Ranking antibody variants against a glutaredoxin domain-containing protein

The starting design is an antibody Fv that sits across several loops and helices of its target, a glutaredoxin domain-containing protein. The heavy chain covers a tryptophan and the helix after it, while the light chain reaches from that tryptophan to a neighboring loop. Every structure and outcome here is a computer prediction, untested by experiment.

Target sequence: MTLRMYGTAWCGDCHRAKAWLDGENISYEFLDIESDDALRDRAVALNDGFQRVPVLEFDDGSVLVEPTNEQLATKLAP

Starting design: VH: EVQLVQSGAEVKKPGSSVKVSCKASGGTITYDVISWVRQAPGQGLEWMGGILPYAGLTNYAQKFQGRVTITADESTSTAYMELSSLRSEDTAVYYCARLGVSISDGDEITESWGQGTLVTVSS VL: NFMLTQPHSVSESPGKTVTISCTRSSGNIGQYSTYWYQQRPGSAPTTVIYRLSNRPSGVPDRFSGSIDSSSNSASLTISGLKTEDEADYYCQSAEINGNNIVFGGGTKLTVL

The predicted pose of the binder on its target:
Amino acid sequence: MTLRMYGTAWCGDCHRAKAWLDGENISYEFLDIESDDALRDRAVALNDGFQRVPVLEFDDGSVLVEPTNEQLATKLAP
Amino acid sequence: EVQLVQSGAEVKKPGSSVKVSCKASGGTITYDVISWVRQAPGQGLEWMGGILPYAGLTNYAQKFQGRVTITADESTSTAYMELSSLRSEDTAVYYCARLGVSISDGDEITESWGQGTLVTVSS
Amino acid sequence: NFMLTQPHSVSESPGKTVTISCTRSSGNIGQYSTYWYQQRPGSAPTTVIYRLSNRPSGVPDRFSGSIDSSSNSASLTISGLKTEDEADYYCQSAEINGNNIVFGGGTKLTVL
Repeated sequence: MTLRMYGTAWCGDCHRAKAWLDGENISYEFLDIESDDALRDRAVALNDGFQRVPVLEFDDGSVLVEPTNEQLATKLAP
Repeated sequence: EVQLVQSGAEVKKPGSSVKVSCKASGGTITYDVISWVRQAPGQGLEWMGGILPYAGLTNYAQKFQGRVTITADESTSTAYMELSSLRSEDTAVYYCARLGVSISDGDEITESWGQGTLVTVSS
Repeated sequence: NFMLTQPHSVSESPGKTVTISCTRSSGNIGQYSTYWYQQRPGSAPTTVIYRLSNRPSGVPDRFSGSIDSSSNSASLTISGLKTEDEADYYCQSAEINGNNIVFGGGTKLTVL
């Protein structure tokens, strides 16, 4: 099971979230939605039709859109 | 909250360059896209380009490609815009801004504008 | 690339309601965030609507944002007009990655 982050290279919030996850030693897969129309369509579907990044899809099926580091910490708390 | 404070007004001759600074206080610009927007007298807002300091990425509006250079110094939380080969039609107020693109939810906005820097180009 | 089109000017009397349109030339406006900025003479712009219909703290509830998918447009509606509402209003949107930021041409609101 893998945490998936849909984002782009130009996305500052994506990089902030990656830096937080890396600092917490949390594994994730970064999916660049500019590289693949199917990835973009999936990210849009997970976000109610809006084109926003980052979209984080957790292995329990839940989704956070544009989360703060505090929201990530709350979501990932034991 | 982040506040953006810009350098003071400048008077320039045609053919010269201008470099405007934009210092962030109350936070960092590392993960923010810092945009530059100008407004000629009596005209609308015109996006010139922006920088994402963390990734070292810049993008410029096509109109300004080749004349504008946007940089950032993360150690001082300062972005810079340099416009070269100035003409009289470059007379404008230049703003730095964090513009609404896609920001995490919550009731607080993150958009902010600098106070503007008047650049006057005259002989 | 896309364009945002606004009327050049609108006017209305104090206490009345005005609507300022912002038409997006391509892409479904409902899939993007649209922002509205107010600019008084001599001042930097300030945000009055973010992410389509949300108001920042301190913006009166007589300011509202909406979309119309059939015309592919966003609208800023200001009810109960006051003389201090006289300003230029700009809509703004972007592509998903934020690297193509577009402003509308602006609308001068006159309160007579």

Numbering is sequential along each chain, with no antibody scheme. Target Trp10 is surrounded by heavy-chain Val33, Leu52, Leu57 and Asn59 and light-chain Asn97, Gly98 and Asn99. Heavy-chain Tyr31 and Tyr54 lie against the target helix carrying His15. Light-chain Gln31 and Tyr32 meet target Gln51, and light-chain Arg51 sits close to the like charge of target Arg52. Each trial is compared with the parent sequence, meaning the best design up to that point.

Trial 1 puts alanine in place of heavy-chain Leu52, which rests against target Trp10 and Gly12. There is reason to expect that this makes binding neither stronger nor weaker, so the parent sequence stays. Alanine still touches Trp10 but no longer reaches Gly12, and a few contacts shift elsewhere. The full bulk of leucine seems dispensable.

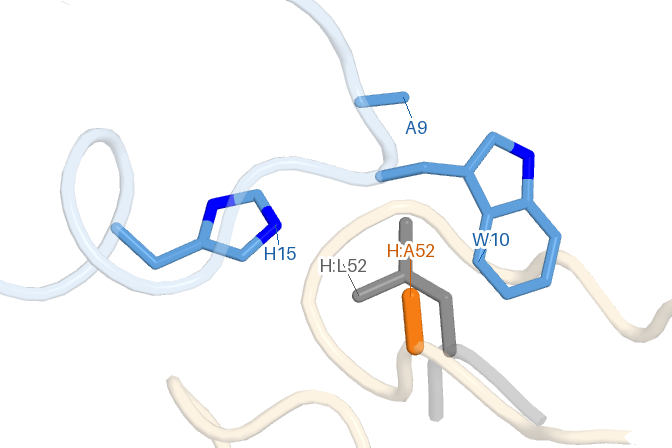
Alanine (orange) in place of heavy-chain Leu52 (gray), with target Ala9, Trp10 and His15 (blue) and the old binder overlaid on the new pose. Only one of the repeated predictions is pictured each time, with dashes for its possible hydrogen bonds; the text counts only contacts that most of the models share.

Trial 2 puts lysine in place of heavy-chain Thr58, which only grazes target Trp10. My guess from the modelling is that binding is essentially unchanged, and the replacement is not kept. Lysine is just as peripheral, so its charge probably finds nothing to work with.

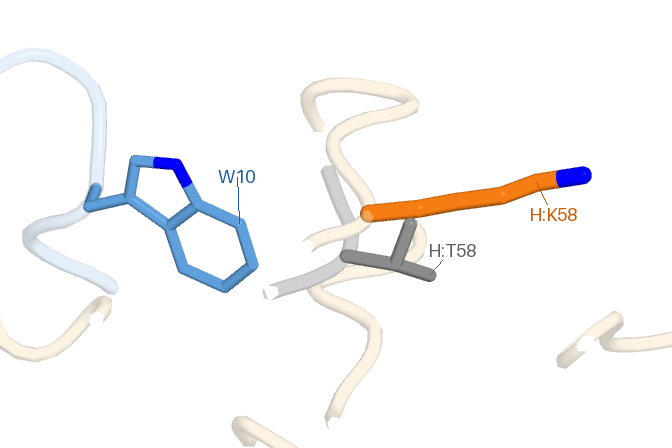
Lysine in place of heavy-chain Thr58, with target Trp10.

Trial 3 puts lysine in place of heavy-chain Ser102, a CDR-H3 residue in faint contact with target Asp13 and Glu66. Adding this lysine is predicted to make binding tighter, and it joins the parent sequence. It lies against Glu66 and hydrogen bonds to that residue's backbone. The likely advantage is reach, since lysine spans a gap that serine cannot, and a positive charge may also suit these acidic surroundings.

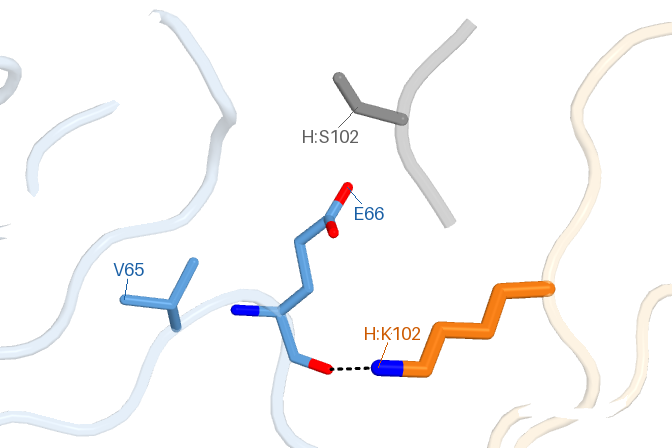
Lysine in place of heavy-chain Ser102, with target Val65 and Glu66 and the old binder overlaid on the new pose.

Trial 4 puts asparagine in place of heavy-chain Tyr31, which leans on target His15 and Arg16. The prediction flags a possible affinity loss, so tyrosine stays. The variant cannot be placed reliably on the target, leaving no new contacts to read. Presumably a small amide is a poor substitute for the broad surface an aromatic ring offers this helix.

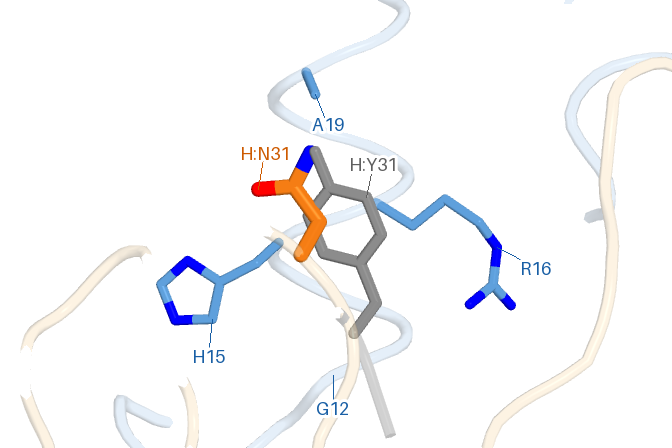
Asparagine in place of heavy-chain Tyr31, with target Gly12, His15, Arg16 and Ala19.

Trial 5 puts arginine in place of heavy-chain Gly50, at the edge of target Trp10. This yields a binder expected to grip less firmly than the parent sequence, and it is dropped. Again the modelled complex is too uncertain to interpret. I suspect that a long, charged side chain has no room where glycine had none at all.

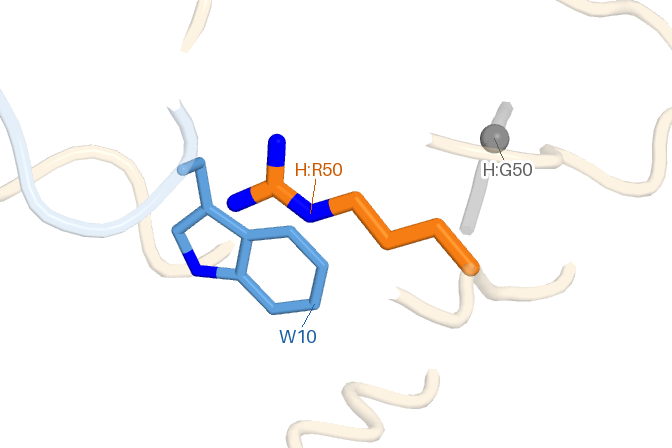
Arginine in place of heavy-chain Gly50, with target Trp10.

Trial 6 puts proline in place of light-chain Gly30, which brushes target Phe50. Binding can be expected to stay about where it is, and glycine is retained. Proline skims target Gly49, Phe50 and Gln51, while light-chain Gln31 and Tyr32 lose some packing. The loop apparently tolerates a stiffer residue without profiting from it.

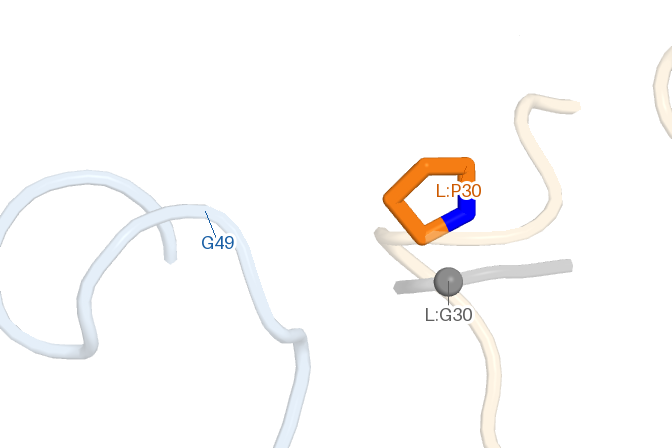
Proline in place of light-chain Gly30, with target Gly49.

Trial 7 combines leucine in place of light-chain Gln31 with tyrosine in place of light-chain Asn99. The glutamine touches target Gly49 and shares a backbone hydrogen bond with target Gln51, while the asparagine touches target Trp10 and hydrogen bonds to target Glu34. My reading of the prediction is that the pair leaves binding unchanged, and neither is kept. Both new residues make only glancing contacts, which does not explain why the design holds level. The original interactions may simply be worth little.

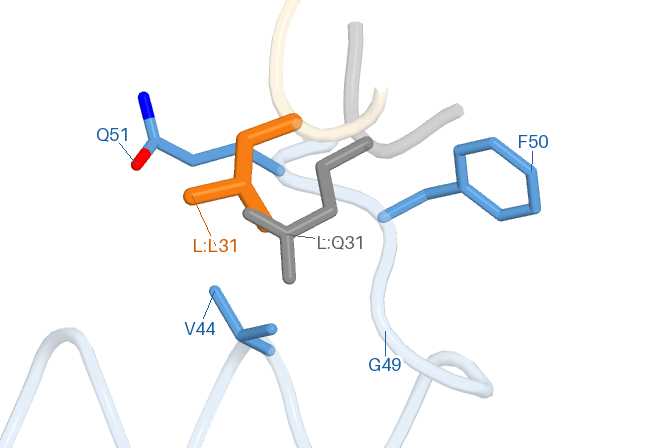
Leucine in place of light-chain Gln31, with target Val44, Gly49, Phe50 and Gln51.

Trial 8 puts aspartate in place of light-chain Ser33, which scarcely reaches target Arg52. Adding it should make binding much tighter, according to the model, and it is carried forward. Aspartate forms a salt bridge with Arg52, and light-chain Arg51 now rests against that same target arginine. A plausible reading is that the carboxylate both supplies a direct partner and eases the repulsion between two nearby positive charges.

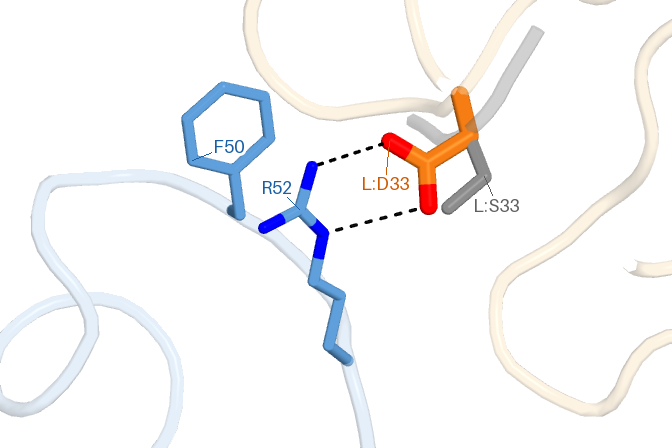
Aspartate in place of light-chain Ser33, with target Phe50 and Arg52.

Trial 9 puts lysine in place of heavy-chain Leu52, still against target Trp10 and Gly12. The flag here is a large predicted affinity loss, so leucine remains. No trustworthy bound arrangement emerges. Since alanine is tolerated here, losing leucine is unlikely to be the cause. More probably, a long side chain with a charge that needs water fits badly in this nonpolar spot.

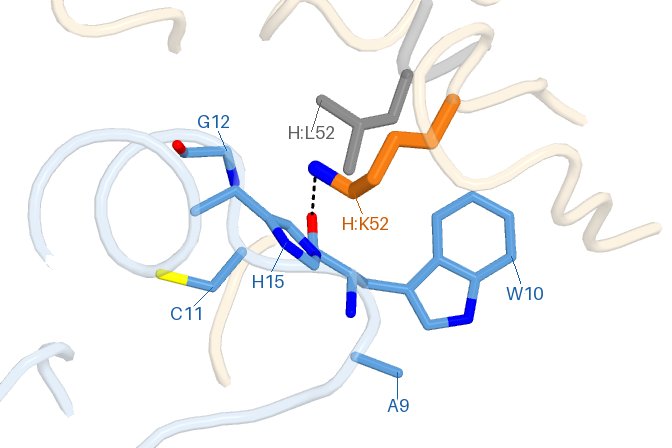
Lysine in place of heavy-chain Leu52, with target Ala9, Trp10, Cys11, Gly12 and His15.

Trial 10 puts glutamate in place of light-chain Leu52, which lies against target Phe50. The resulting binder is predicted to grip about as firmly as the parent sequence, which stands. Glutamate exchanges the Phe50 contact for a salt bridge with target Arg52. That arginine already pairs with light-chain Asp33, so a second acid may add only enough to offset the lost packing.

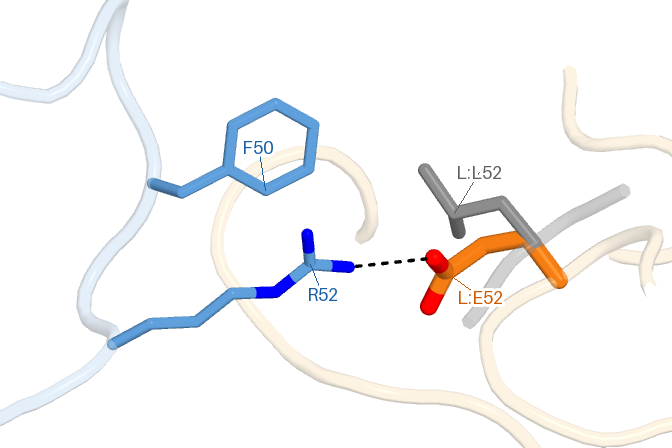
Glutamate in place of light-chain Leu52, with target Phe50 and Arg52.

Trial 11 puts leucine in place of light-chain Gly98, whose backbone hydrogen bonds to target Trp10. There is reason to expect neither stronger nor weaker binding, and leucine is not adopted. The hydrogen bond survives, as a backbone interaction can when the side chain changes. Several contacts appear elsewhere, including light-chain Asn97 against target Cys11, but they bring no evident benefit.

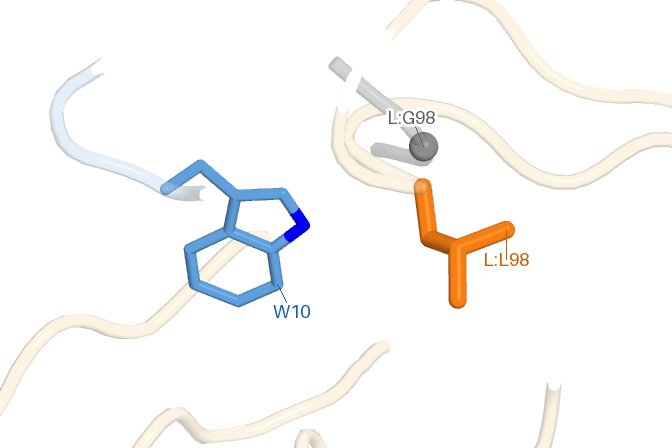
Leucine in place of light-chain Gly98, with target Trp10.

Trial 12 puts tyrosine in place of heavy-chain Val33, another neighbor of target Trp10. Going by the prediction, my guess is that this weakens binding, so valine stays. Tyrosine also touches Trp10, and the contacts alone do not account for the loss. Its larger ring may fit awkwardly among the other residues enclosing the tryptophan.

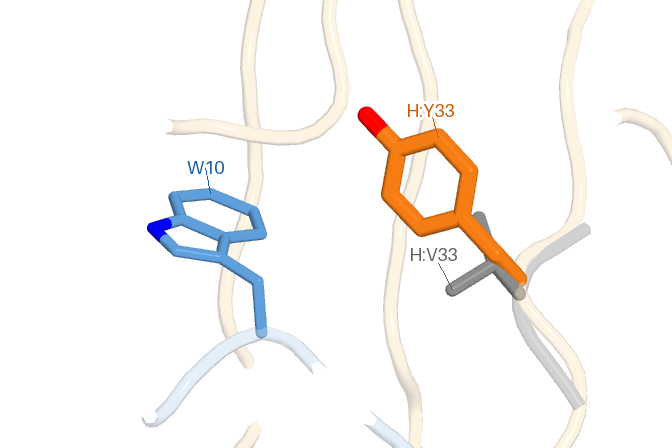
Tyrosine in place of heavy-chain Val33, with target Trp10.

Trial 13 puts arginine in place of light-chain Asp33, the salt bridge partner of target Arg52. Adding arginine is expected to make binding much weaker, and the parent sequence keeps aspartate. The arginine finds its own salt bridge with target Glu66, but the bridge to Arg52 disappears, as does the packing of light-chain Arg51 against it. With aspartate ahead of serine and far ahead of arginine, this position appears to want a negative charge. A new salt bridge probably cannot pay for gathering three arginines together.

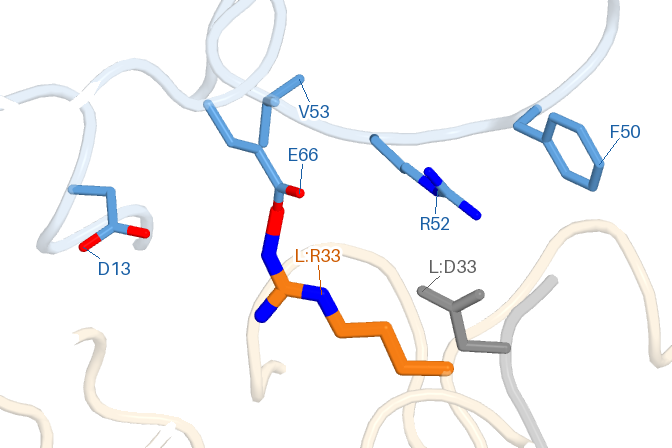
Arginine in place of light-chain Asp33, with target Asp13, Phe50, Arg52, Val53 and Glu66.

Trial 14 combines asparagine in place of light-chain Leu52 with lysine in place of light-chain Asn99. The old residues touch target Phe50 and Trp10, respectively. The model flags a possible affinity gain, and both replacements enter the parent sequence. The new asparagine makes little contact, whereas lysine stays against Trp10 and forms a salt bridge with target Glu34. Light-chain Asn97 gives up its hydrogen bond to Glu34 and settles against target Cys11 and Val53. The salt bridge is a tempting explanation, but neither replacement is tested alone, so the credit belongs to the pair.

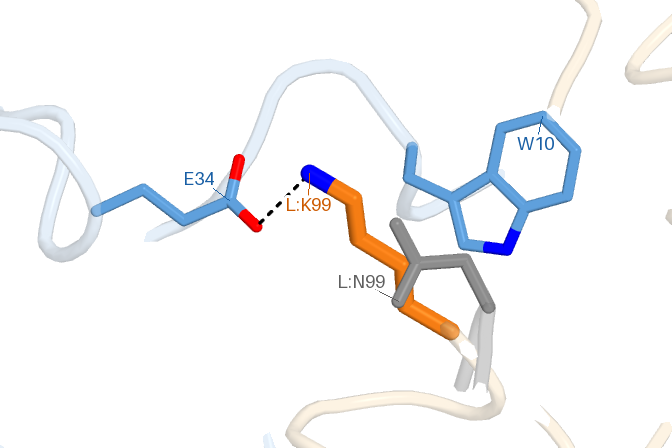
Lysine in place of light-chain Asn99, with target Trp10 and Glu34.

Trial 15 puts valine in place of heavy-chain Tyr54, which sits against target His15. This yields a binder predicted to grip more firmly, and it becomes the parent sequence. Valine keeps the His15 contact, and heavy-chain Ala55 now reaches that histidine too. The smaller side chain may let CDR-H2 settle closer to the helix.

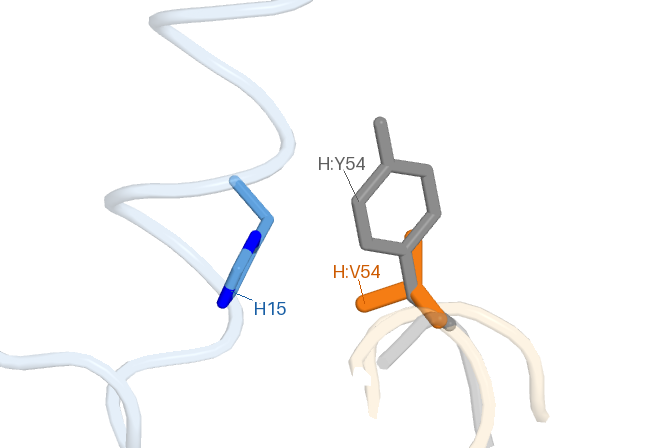
Valine in place of heavy-chain Tyr54, with target His15.

Trial 16 combines aspartate in place of heavy-chain Tyr31 with tyrosine in place of light-chain Lys99. The old tyrosine covers target Gly12, His15 and Arg16, and the lysine touches target Trp10 and pairs with target Glu34. There is reason to expect weaker binding, so neither is kept. Aspartate only grazes Gly12 and Arg16, the new tyrosine hardly meets Trp10, and the salt bridge is gone. Either replacement could be responsible, though the result agrees with trial 4, where a small polar residue also replaces the heavy-chain ring.

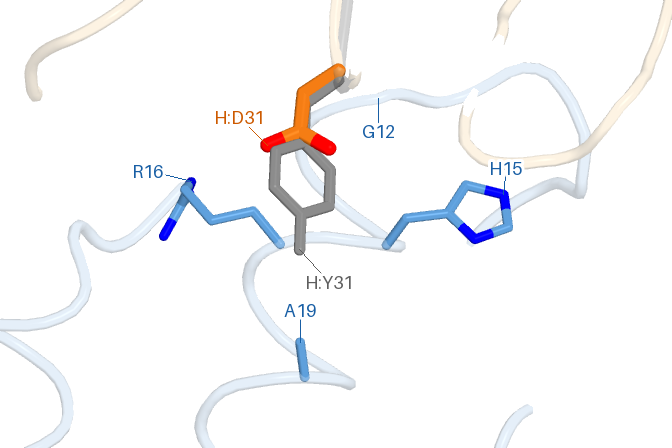
Aspartate in place of heavy-chain Tyr31, with target Gly12, His15, Arg16 and Ala19.

The best design overall comes from trial 15. Its heavy chain has valine in place of Tyr54 and lysine in place of Ser102. Its light chain has aspartate in place of Ser33, asparagine in place of Leu52 and lysine in place of Asn99. It is predicted to bind far better than the start, with a confidently modelled interface.

Final design: VH: EVQLVQSGAEVKKPGSSVKVSCKASGGTITYDVISWVRQAPGQGLEWMGGILPVAGLTNYAQKFQGRVTITADESTSTAYMELSSLRSEDTAVYYCARLGVKISDGDEITESWGQGTLVTVSS VL: NFMLTQPHSVSESPGKTVTISCTRSSGNIGQYDTYWYQQRPGSAPTTVIYRNSNRPSGVPDRFSGSIDSSSNSASLTISGLKTEDEADYYCQSAEINGKNIVFGGGTKLTVL

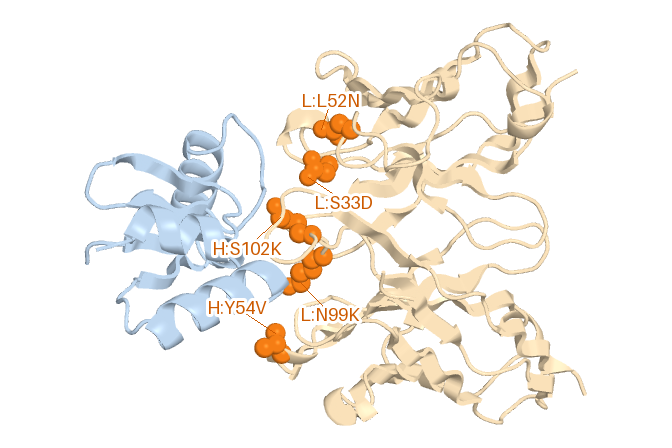
The whole final complex, with the target pale blue, the binder pale orange and side chains that differ from the start as orange spheres.

Against this target, the predictions favor a snug, largely nonpolar enclosure for target Trp10, built from heavy-chain Val33, Leu52, Leu57 and Asn59. Along the helix at target His15, they favor an aromatic ring at heavy-chain position 31 and a compact valine at heavy-chain position 54. The clearest charge preference is an acid at light-chain position 33, facing target Arg52. Lysine is favored at heavy-chain position 102, although its contact with target Glu66 is not prominent in the final complex. Light-chain Lys99, facing target Glu34, is favored together with light-chain Asn52.

The predictions argue most strongly against arginine at light-chain position 33 and lysine at heavy-chain position 52. They also disfavor arginine at heavy-chain position 50, tyrosine at heavy-chain position 33 and a small polar residue at heavy-chain position 31. An extra contact or salt bridge is not enough by itself: the side chain apparently has to suit the space and the charges already around it.